Target, a Tsi6 domain-containing protein from Bacteroidota: MTNTENLRNACEAASQVFAKINKGRYIDLQSKLEYCIGSYDHDKNPVGLYEFGEVAVMELKAFKEQNPRKVNKKIIEDLEKSLKS

Starting nanobody, numbered sequentially along the chain: EVQLVESGGGLVQPGGSLRLSCAASGRISGVIILGWFRQAPGKGRELVASILVRFDSTYYPDSVEGRFTISRDNAKRMVYLQMNSLRAEDTAVYYCAALARLPGGRYELYWGQGTQVTVSS

A model of the two together, with the target as the first chain:
Amino acid sequence: MTNTENLRNACEAASQVFAKINKGRYIDLQSKLEYCIGSYDHDKNPVGLYEFGEVAVMELKAFKEQNPRKVNKKIIEDLEKSLKS
Amino acid sequence: EVQLVESGGGLVQPGGSLRLSCAASGRISGVIILGWFRQAPGKGRELVASILVRFDSTYYPDSVEGRFTISRDNAKRMVYLQMNSLRAEDTAVYYCAALARLPGGRYELYWGQGTQVTVSS
Repeated sequence: MTNTENLRNACEAASQVFAKINKGRYIDLQSKLEYCIGSYDHDKNPVGLYEFGEVAVMELKAFKEQNPRKVNKKIIEDLEKSLKS
Repeated sequence: EVQLVESGGGLVQPGGSLRLSCAASGRISGVIILGWFRQAPGKGRELVASILVRFDSTYYPDSVEGRFTISRDNAKRMVYLQMNSLRAEDTAVYYCAALARLPGGRYELYWGQGTQVTVSS
């Protein structure tokens, strides 16, 4: 699996976390991630995944600080790893 | 370490405007995202604006898009949040935040102390 496919899958996992929270605050970011996933699936351009993947790291870390049991550390770690390349 | 200090909060009437400032110092060369979060009483912190340092690309959630603008001045190491058309629901403590990528690829999130914004008639 290519690094951009790994990034795509990590962004999808992050999107699922935001969807599970479902508190209104994360609907916008979740929608942006799903759009970027769909765009990548269509033309394999990963630009949006890199951009919103980093925003997702920030949001997940911020959320986990106040809700440590609601975010699996692995999801953040996988996303960080995928963004390195 | 990155240090962030917010200023510019205060009391404002609905429909008013306010400009928040954030001074960044310390090891800022690794910062990849600068942003503003807010926290209303009894709620969690929520992102209201971010800017990717490399590309100057901005992100806003729908709740503030068109009303809030993030900007920065690299020479002064400042980040700003211009807030227009303020509403009662914008009342919160506003925090400047920085996401840095550290040597070895680990990300670290830094926070300011916060500045209070109150929108009240």

All structures and binding outcomes described here came from computation, and none was measured.

## Design 1: L102V

Binder L102, in CDR3, had no persistent contact with the target. With valine there, computed binding went up, and the design became the baseline. V102 made no lasting contact either, so the contacts did not explain the gain.

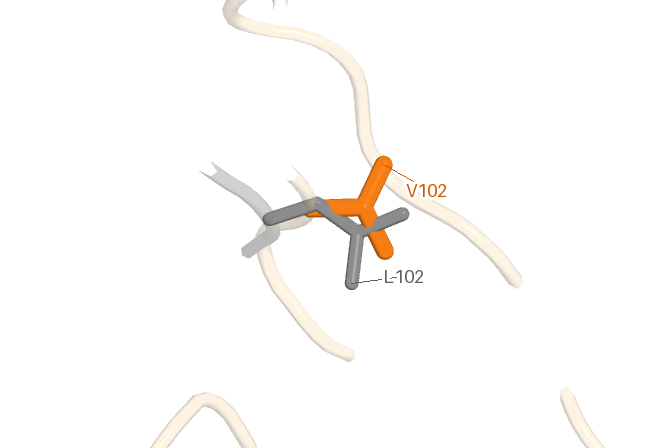
L102V, with the old side chain gray and the new one orange; target residues, otherwise blue, are too distant to appear. The close-ups each come from a single predicted structure, whose polar contacts are dashed; the text goes by what most predictions agree on, which may be fewer bonds.

## Design 2: S57T

Binder S57, in CDR2, hydrogen-bonded to target E51. The threonine variant scored below the baseline and was dropped. T57 only grazed E51, while binder Y59 traded its contacts with target L29 for a hydrogen bond to D28. In this loop context, the added methyl group may have misaligned the hydroxyl.

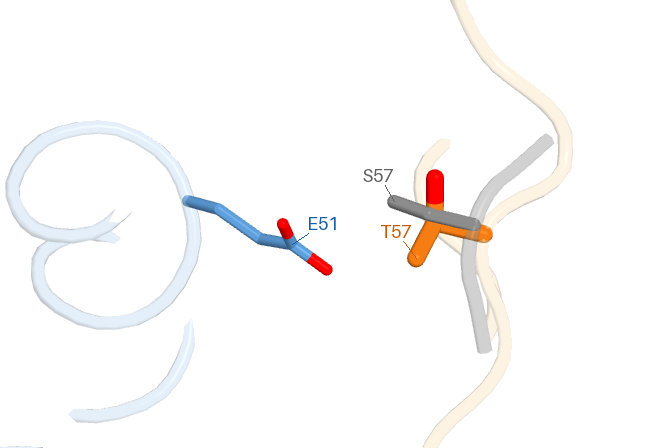
S57T beside target E51.

## Design 3: L52Y

The CDR2 residue L52 rested against target E51. Tyrosine came out behind in the prediction, so leucine stayed. Y52 packed against and hydrogen-bonded to target E54 instead, and binder Y107 also reached E54. The bulky ring may have fitted too poorly for these contacts to compensate.

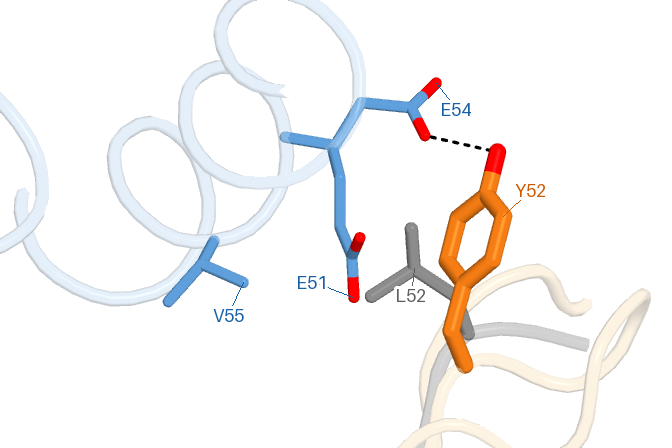
L52Y with target E51, E54 and V55.

## Design 4: S57Y

Tyrosine replaced binder S57, the hydrogen-bond partner of target E51. Computed binding went down sharply. Y57 scarcely reached E51, and binder G44, L47 and Y59 lost interactions with target R25, M58 and L29, respectively. Such scattered losses suggested that the large ring had shifted the whole nanobody.

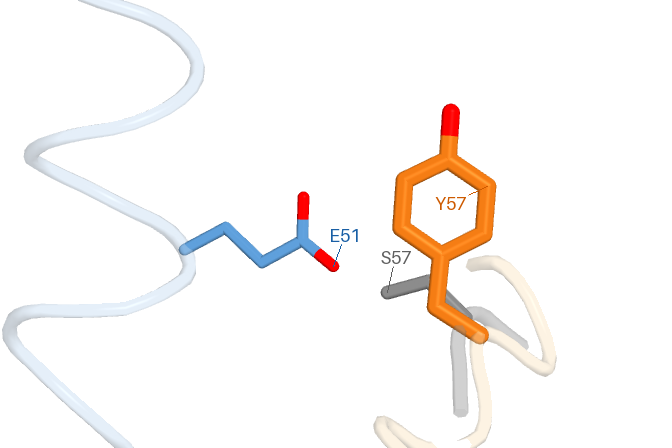
S57Y near target E51.

## Design 5: I33P+L52F+Y59H

Binder I33, in CDR1, contacted target E54, V55 and M58, and binder L52 contacted E51. In CDR2, Y59 lay against target L29, K32, F52 and V55 and hydrogen-bonded to the L29 backbone. The combination scored far below the baseline. It could not be placed reliably on the target. Proline may have distorted CDR1, but no single substitution could be blamed.

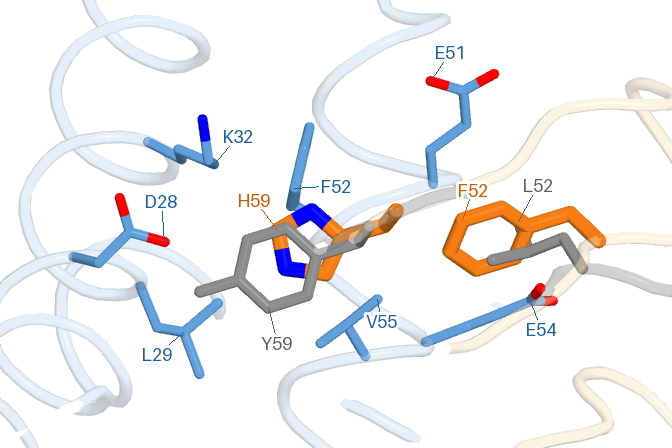
Y59H and L52F with target D28, L29, K32, E51, F52, E54 and V55.

## Design 6: L99F

Binder L99, in CDR3, sat on the hydrophobic target residues V57 and M58. Phenylalanine was predicted to be severely damaging. No dependable binding geometry emerged. Since both side chains are nonpolar, the site probably required leucine's size or shape as well.

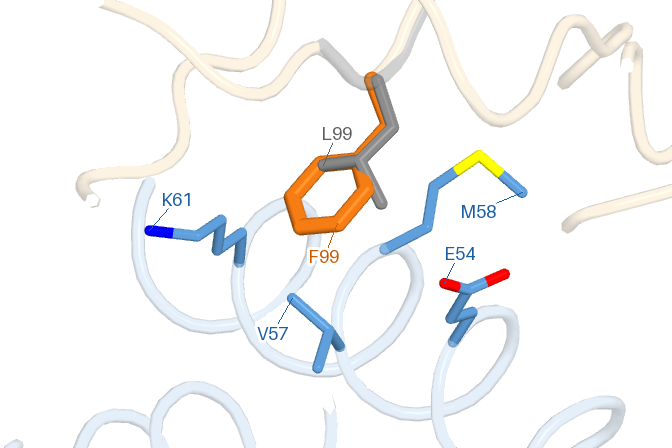
L99F overlaid on the baseline pose, with target E54, V57, M58 and K61.

## Design 7: L109T

Further along CDR3, L109 packed against target M58, K61 and A62. The threonine design came out far behind in the prediction. Its placement was uncertain, but a shorter, polar side chain would plausibly cover this patch poorly.

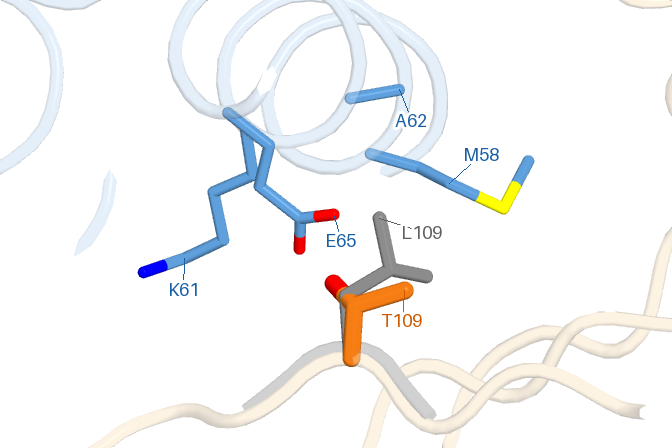
L109T superimposed on the baseline pose, with target M58, K61, A62 and E65.

## Design 8: L52T

Threonine replaced binder L52, which leaned on target E51. The design scored above the baseline, and L52T was carried forward with L102V. T52 had no consistent target contact. A smaller, polar residue may simply have suited the acidic surroundings of target E51 and E54 better than leucine or tyrosine.

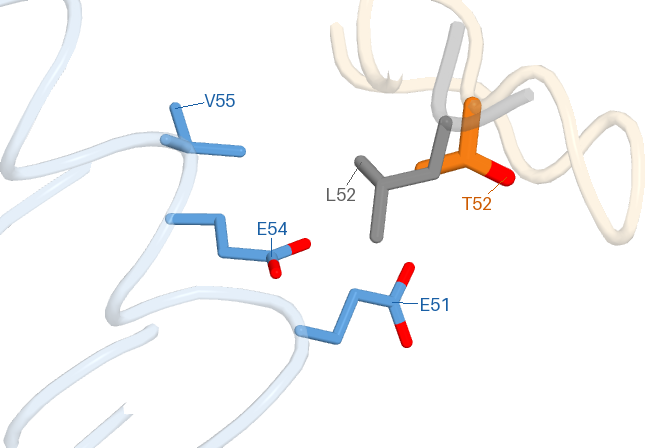
L52T with target E51, E54 and V55.

## Design 9: R101H

Binder R101, in CDR3, lay against target K84. Histidine left computed binding essentially unchanged and was not adopted. H101 kept the packing and added a hydrogen bond to K84. Binder Y107 also gained contact with K84 but lost its hydrogen bond to target E54, so the changes may have cancelled.

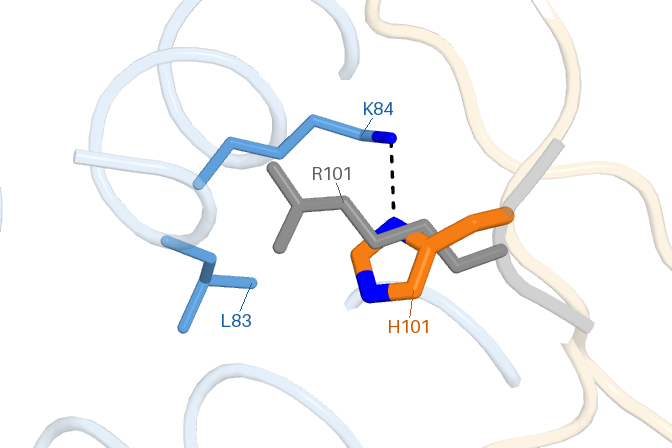
R101H beside target L83 and K84.

## Design 10: S50N+S57T+L99D

In CDR2, S50 brushed target V55 and M58, and S57 now only skimmed target E51. Binder L99 covered target V57 and M58. Together, the substitutions sent computed binding far down. No reliable complex was obtained. Putting a charge on the hydrophobic patch was a plausible cause, although L99D was not tested alone.

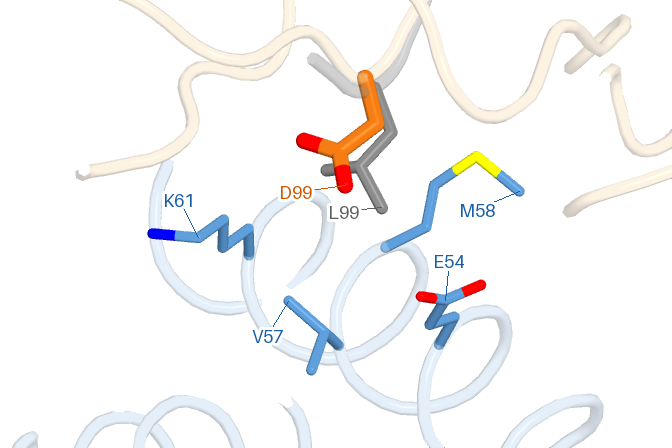
L99D laid onto the baseline pose, with target E54, V57, M58 and K61.

## Design 11: L99R

Arginine took the place of binder L99 over target V57 and M58. This design scored far below the baseline. Its orientation remained unresolved, but a long, charged side chain was probably a poor substitute for compact nonpolar packing.

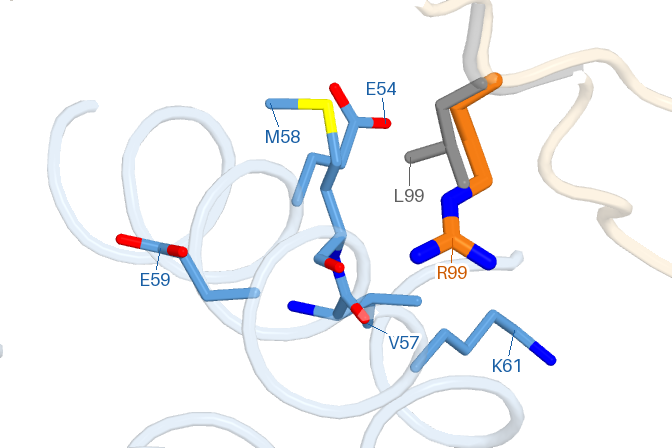
L99R overlaid on the baseline pose, with target E54, V57, M58, E59 and K61.

## Design 12: I32V+I33V+S57T

In CDR1, I32 touched target E54, and I33 touched E54, V55 and M58. Binder S57 had only marginal contact with target E51. The combination came out ahead in the prediction and became the baseline.

Both valines retained E54, and V33 kept M58 but not V55. T57 hydrogen-bonded to E51 and packed against target E51 and F52. Binder T52 also bonded to E51, and binder F55 reached target V47. Meanwhile, binder Q39 lost its bond to target Q66, and binder Y107 lost its bond to E54 and its packing on target V57. Because S57T alone had been unfavorable, the smaller residues at binder positions 32, 33 or 52 may have let it settle against E51. The individual contributions were not separated.

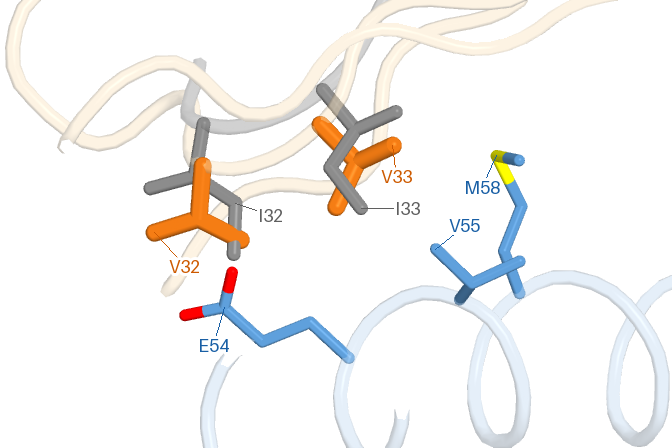
I33V and I32V with target E54, V55 and M58.

## Design 13: L109R

Binder L109 still spanned target M58, K61 and A62. Arginine there was predicted to be highly damaging. R109 formed a salt bridge with target E65 but kept only the A62 packing. An ion pair apparently could not replace leucine's nonpolar contact with M58 and K61.

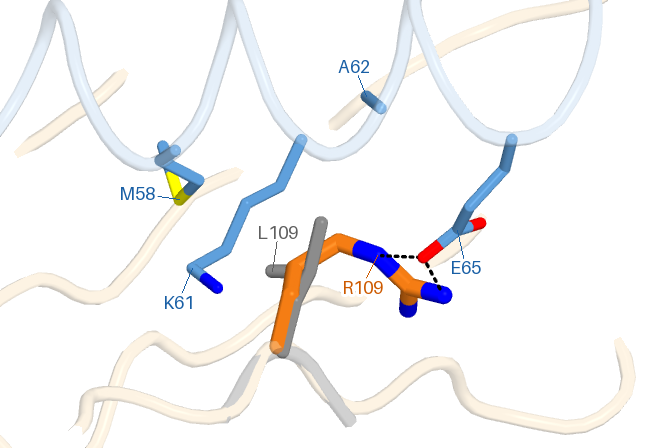
L109R among target M58, K61, A62 and E65.

## Design 14: L99R

This substitution recurred on the newer baseline, where binder L99 still contacted target V57 and M58. Computed binding again went down steeply. R99 formed salt bridges with target E54 and E80 and touched V57, but left M58 and approached the positively charged K61. Binder Y107 also lost its backbone hydrogen bond to E80. Lost packing and charge repulsion probably outweighed the new ion pairs.

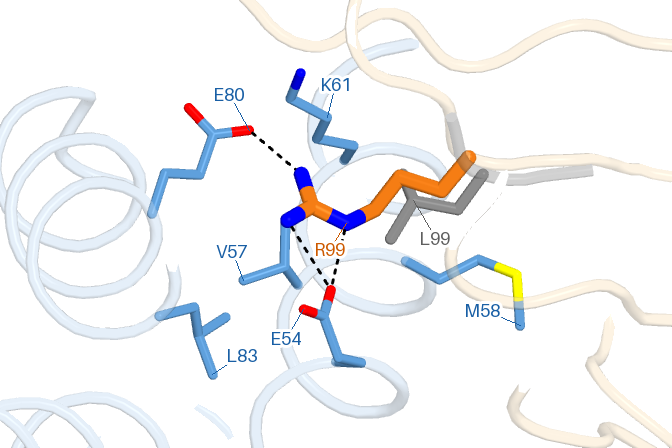
L99R with target E54, V57, M58, K61, E80 and L83.

## Design 15: Y59I

Binder Y59 rested on target D28, L29, K32 and F52 and hydrogen-bonded to the L29 backbone. Isoleucine was predicted to be tolerated, with no clear gain, and the baseline stood. I59 lost L29 but kept the other packing and added target V55. Among other shifts, binder E46 gained a salt bridge with target R25, while binder L47 lost contact with target M58. Hydrophobic coverage seemed sufficient here without the tyrosine hydroxyl.

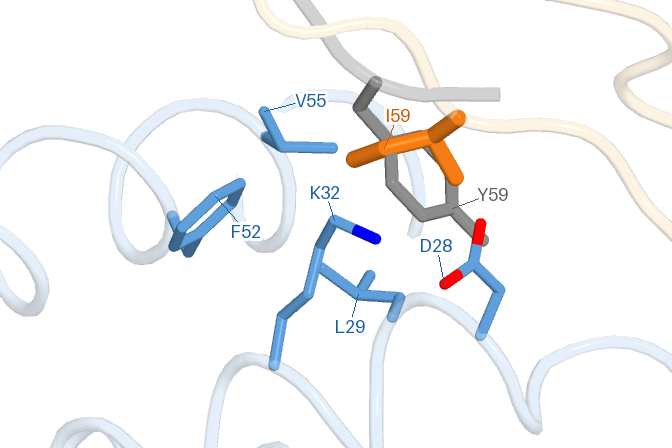
Y59I with target D28, L29, K32, F52 and V55.

## Design 16: T52V+R106G+Y107R

Binder T52 hydrogen-bonded to target E51. In CDR3, R106 grazed target E80, while Y107 packed against target E80 and L83 and made backbone hydrogen bonds to K61 and E80. The design scored about level with the baseline and was not retained. V52 lost the E51 bond, and G106 remained peripheral. R107 kept the backbone bonds and exchanged L83 packing for a salt bridge with target E54, while binder F55 gained contact with target Y50. These gains and losses may have balanced.

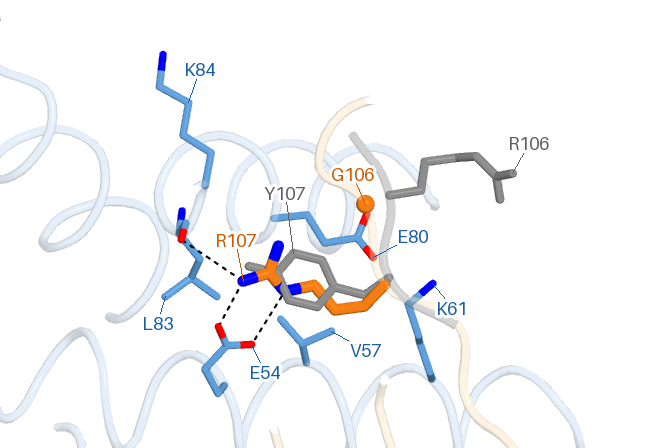
Y107R and R106G with target E54, V57, K61, E80, L83 and K84.

## Design 17: Y59D+L99Q+L109V

Binder Y59 covered target D28, L29, K32 and F52; binder L99 covered V57 and M58; and binder L109 covered M58, K61 and A62. Their joint replacement came out far behind in the prediction. D59 formed salt bridges with target R25 and K32, Q99 hydrogen-bonded to the target backbone at E54 and M58, and V109 lost A62. Binder L47 left M58, and binder W111 lost its bond to target E65. The new polar contacts apparently could not offset the reduced hydrophobic surface, though no substitution was isolated.

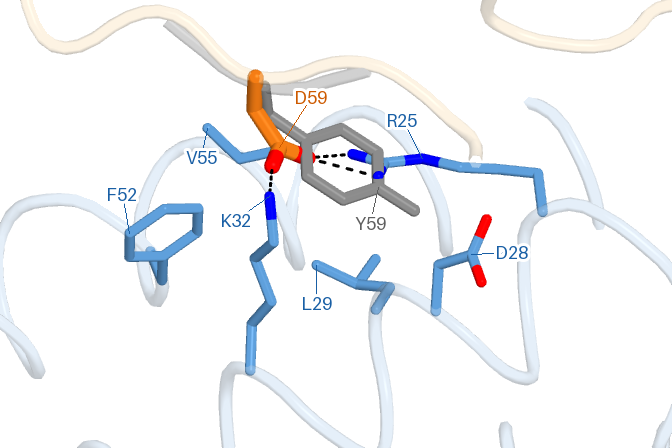
Y59D with target R25, D28, L29, K32, F52 and V55.

## Final design and target preferences

Design 12 was the best overall and scored far above the starting nanobody in the prediction. It carried I32V+I33V+L52T+S57T+L102V.

Final sequence: EVQLVESGGGLVQPGGSLRLSCAASGRISGVVVLGWFRQAPGKGRELVASITVRFDTTYYPDSVEGRFTISRDNAKRMVYLQMNSLRAEDTAVYYCAALARVPGGRYELYWGQGTQVTVSS

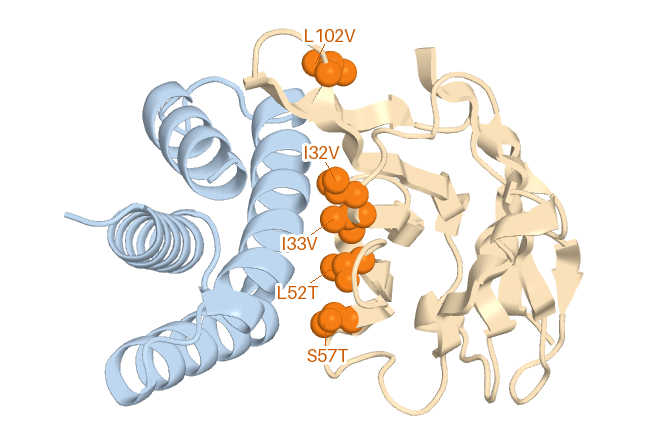
The final complex, with the target pale blue, the binder pale orange and side chains differing from the start as orange spheres.

The predictions favored close nonpolar packing on the target helix around V57, M58, K61 and A62. Leucines at binder positions 99 and 109 supplied it, alongside V33 and the unvaried framework residues F37, L47 and W111. Binder position 59 accepted either tyrosine or isoleucine against target K32 and F52. Near target E51 and E54, the preferred binder set was compact: threonines at 52 and 57 together with valines at 32 and 33. Binder position 107 contributed backbone hydrogen bonds that survived a change of side chain.

The predictions disfavored aromatic rings at binder positions 52, 57 and 99, and every design that replaced L99 or L109, even when the replacement gained salt bridges or hydrogen bonds.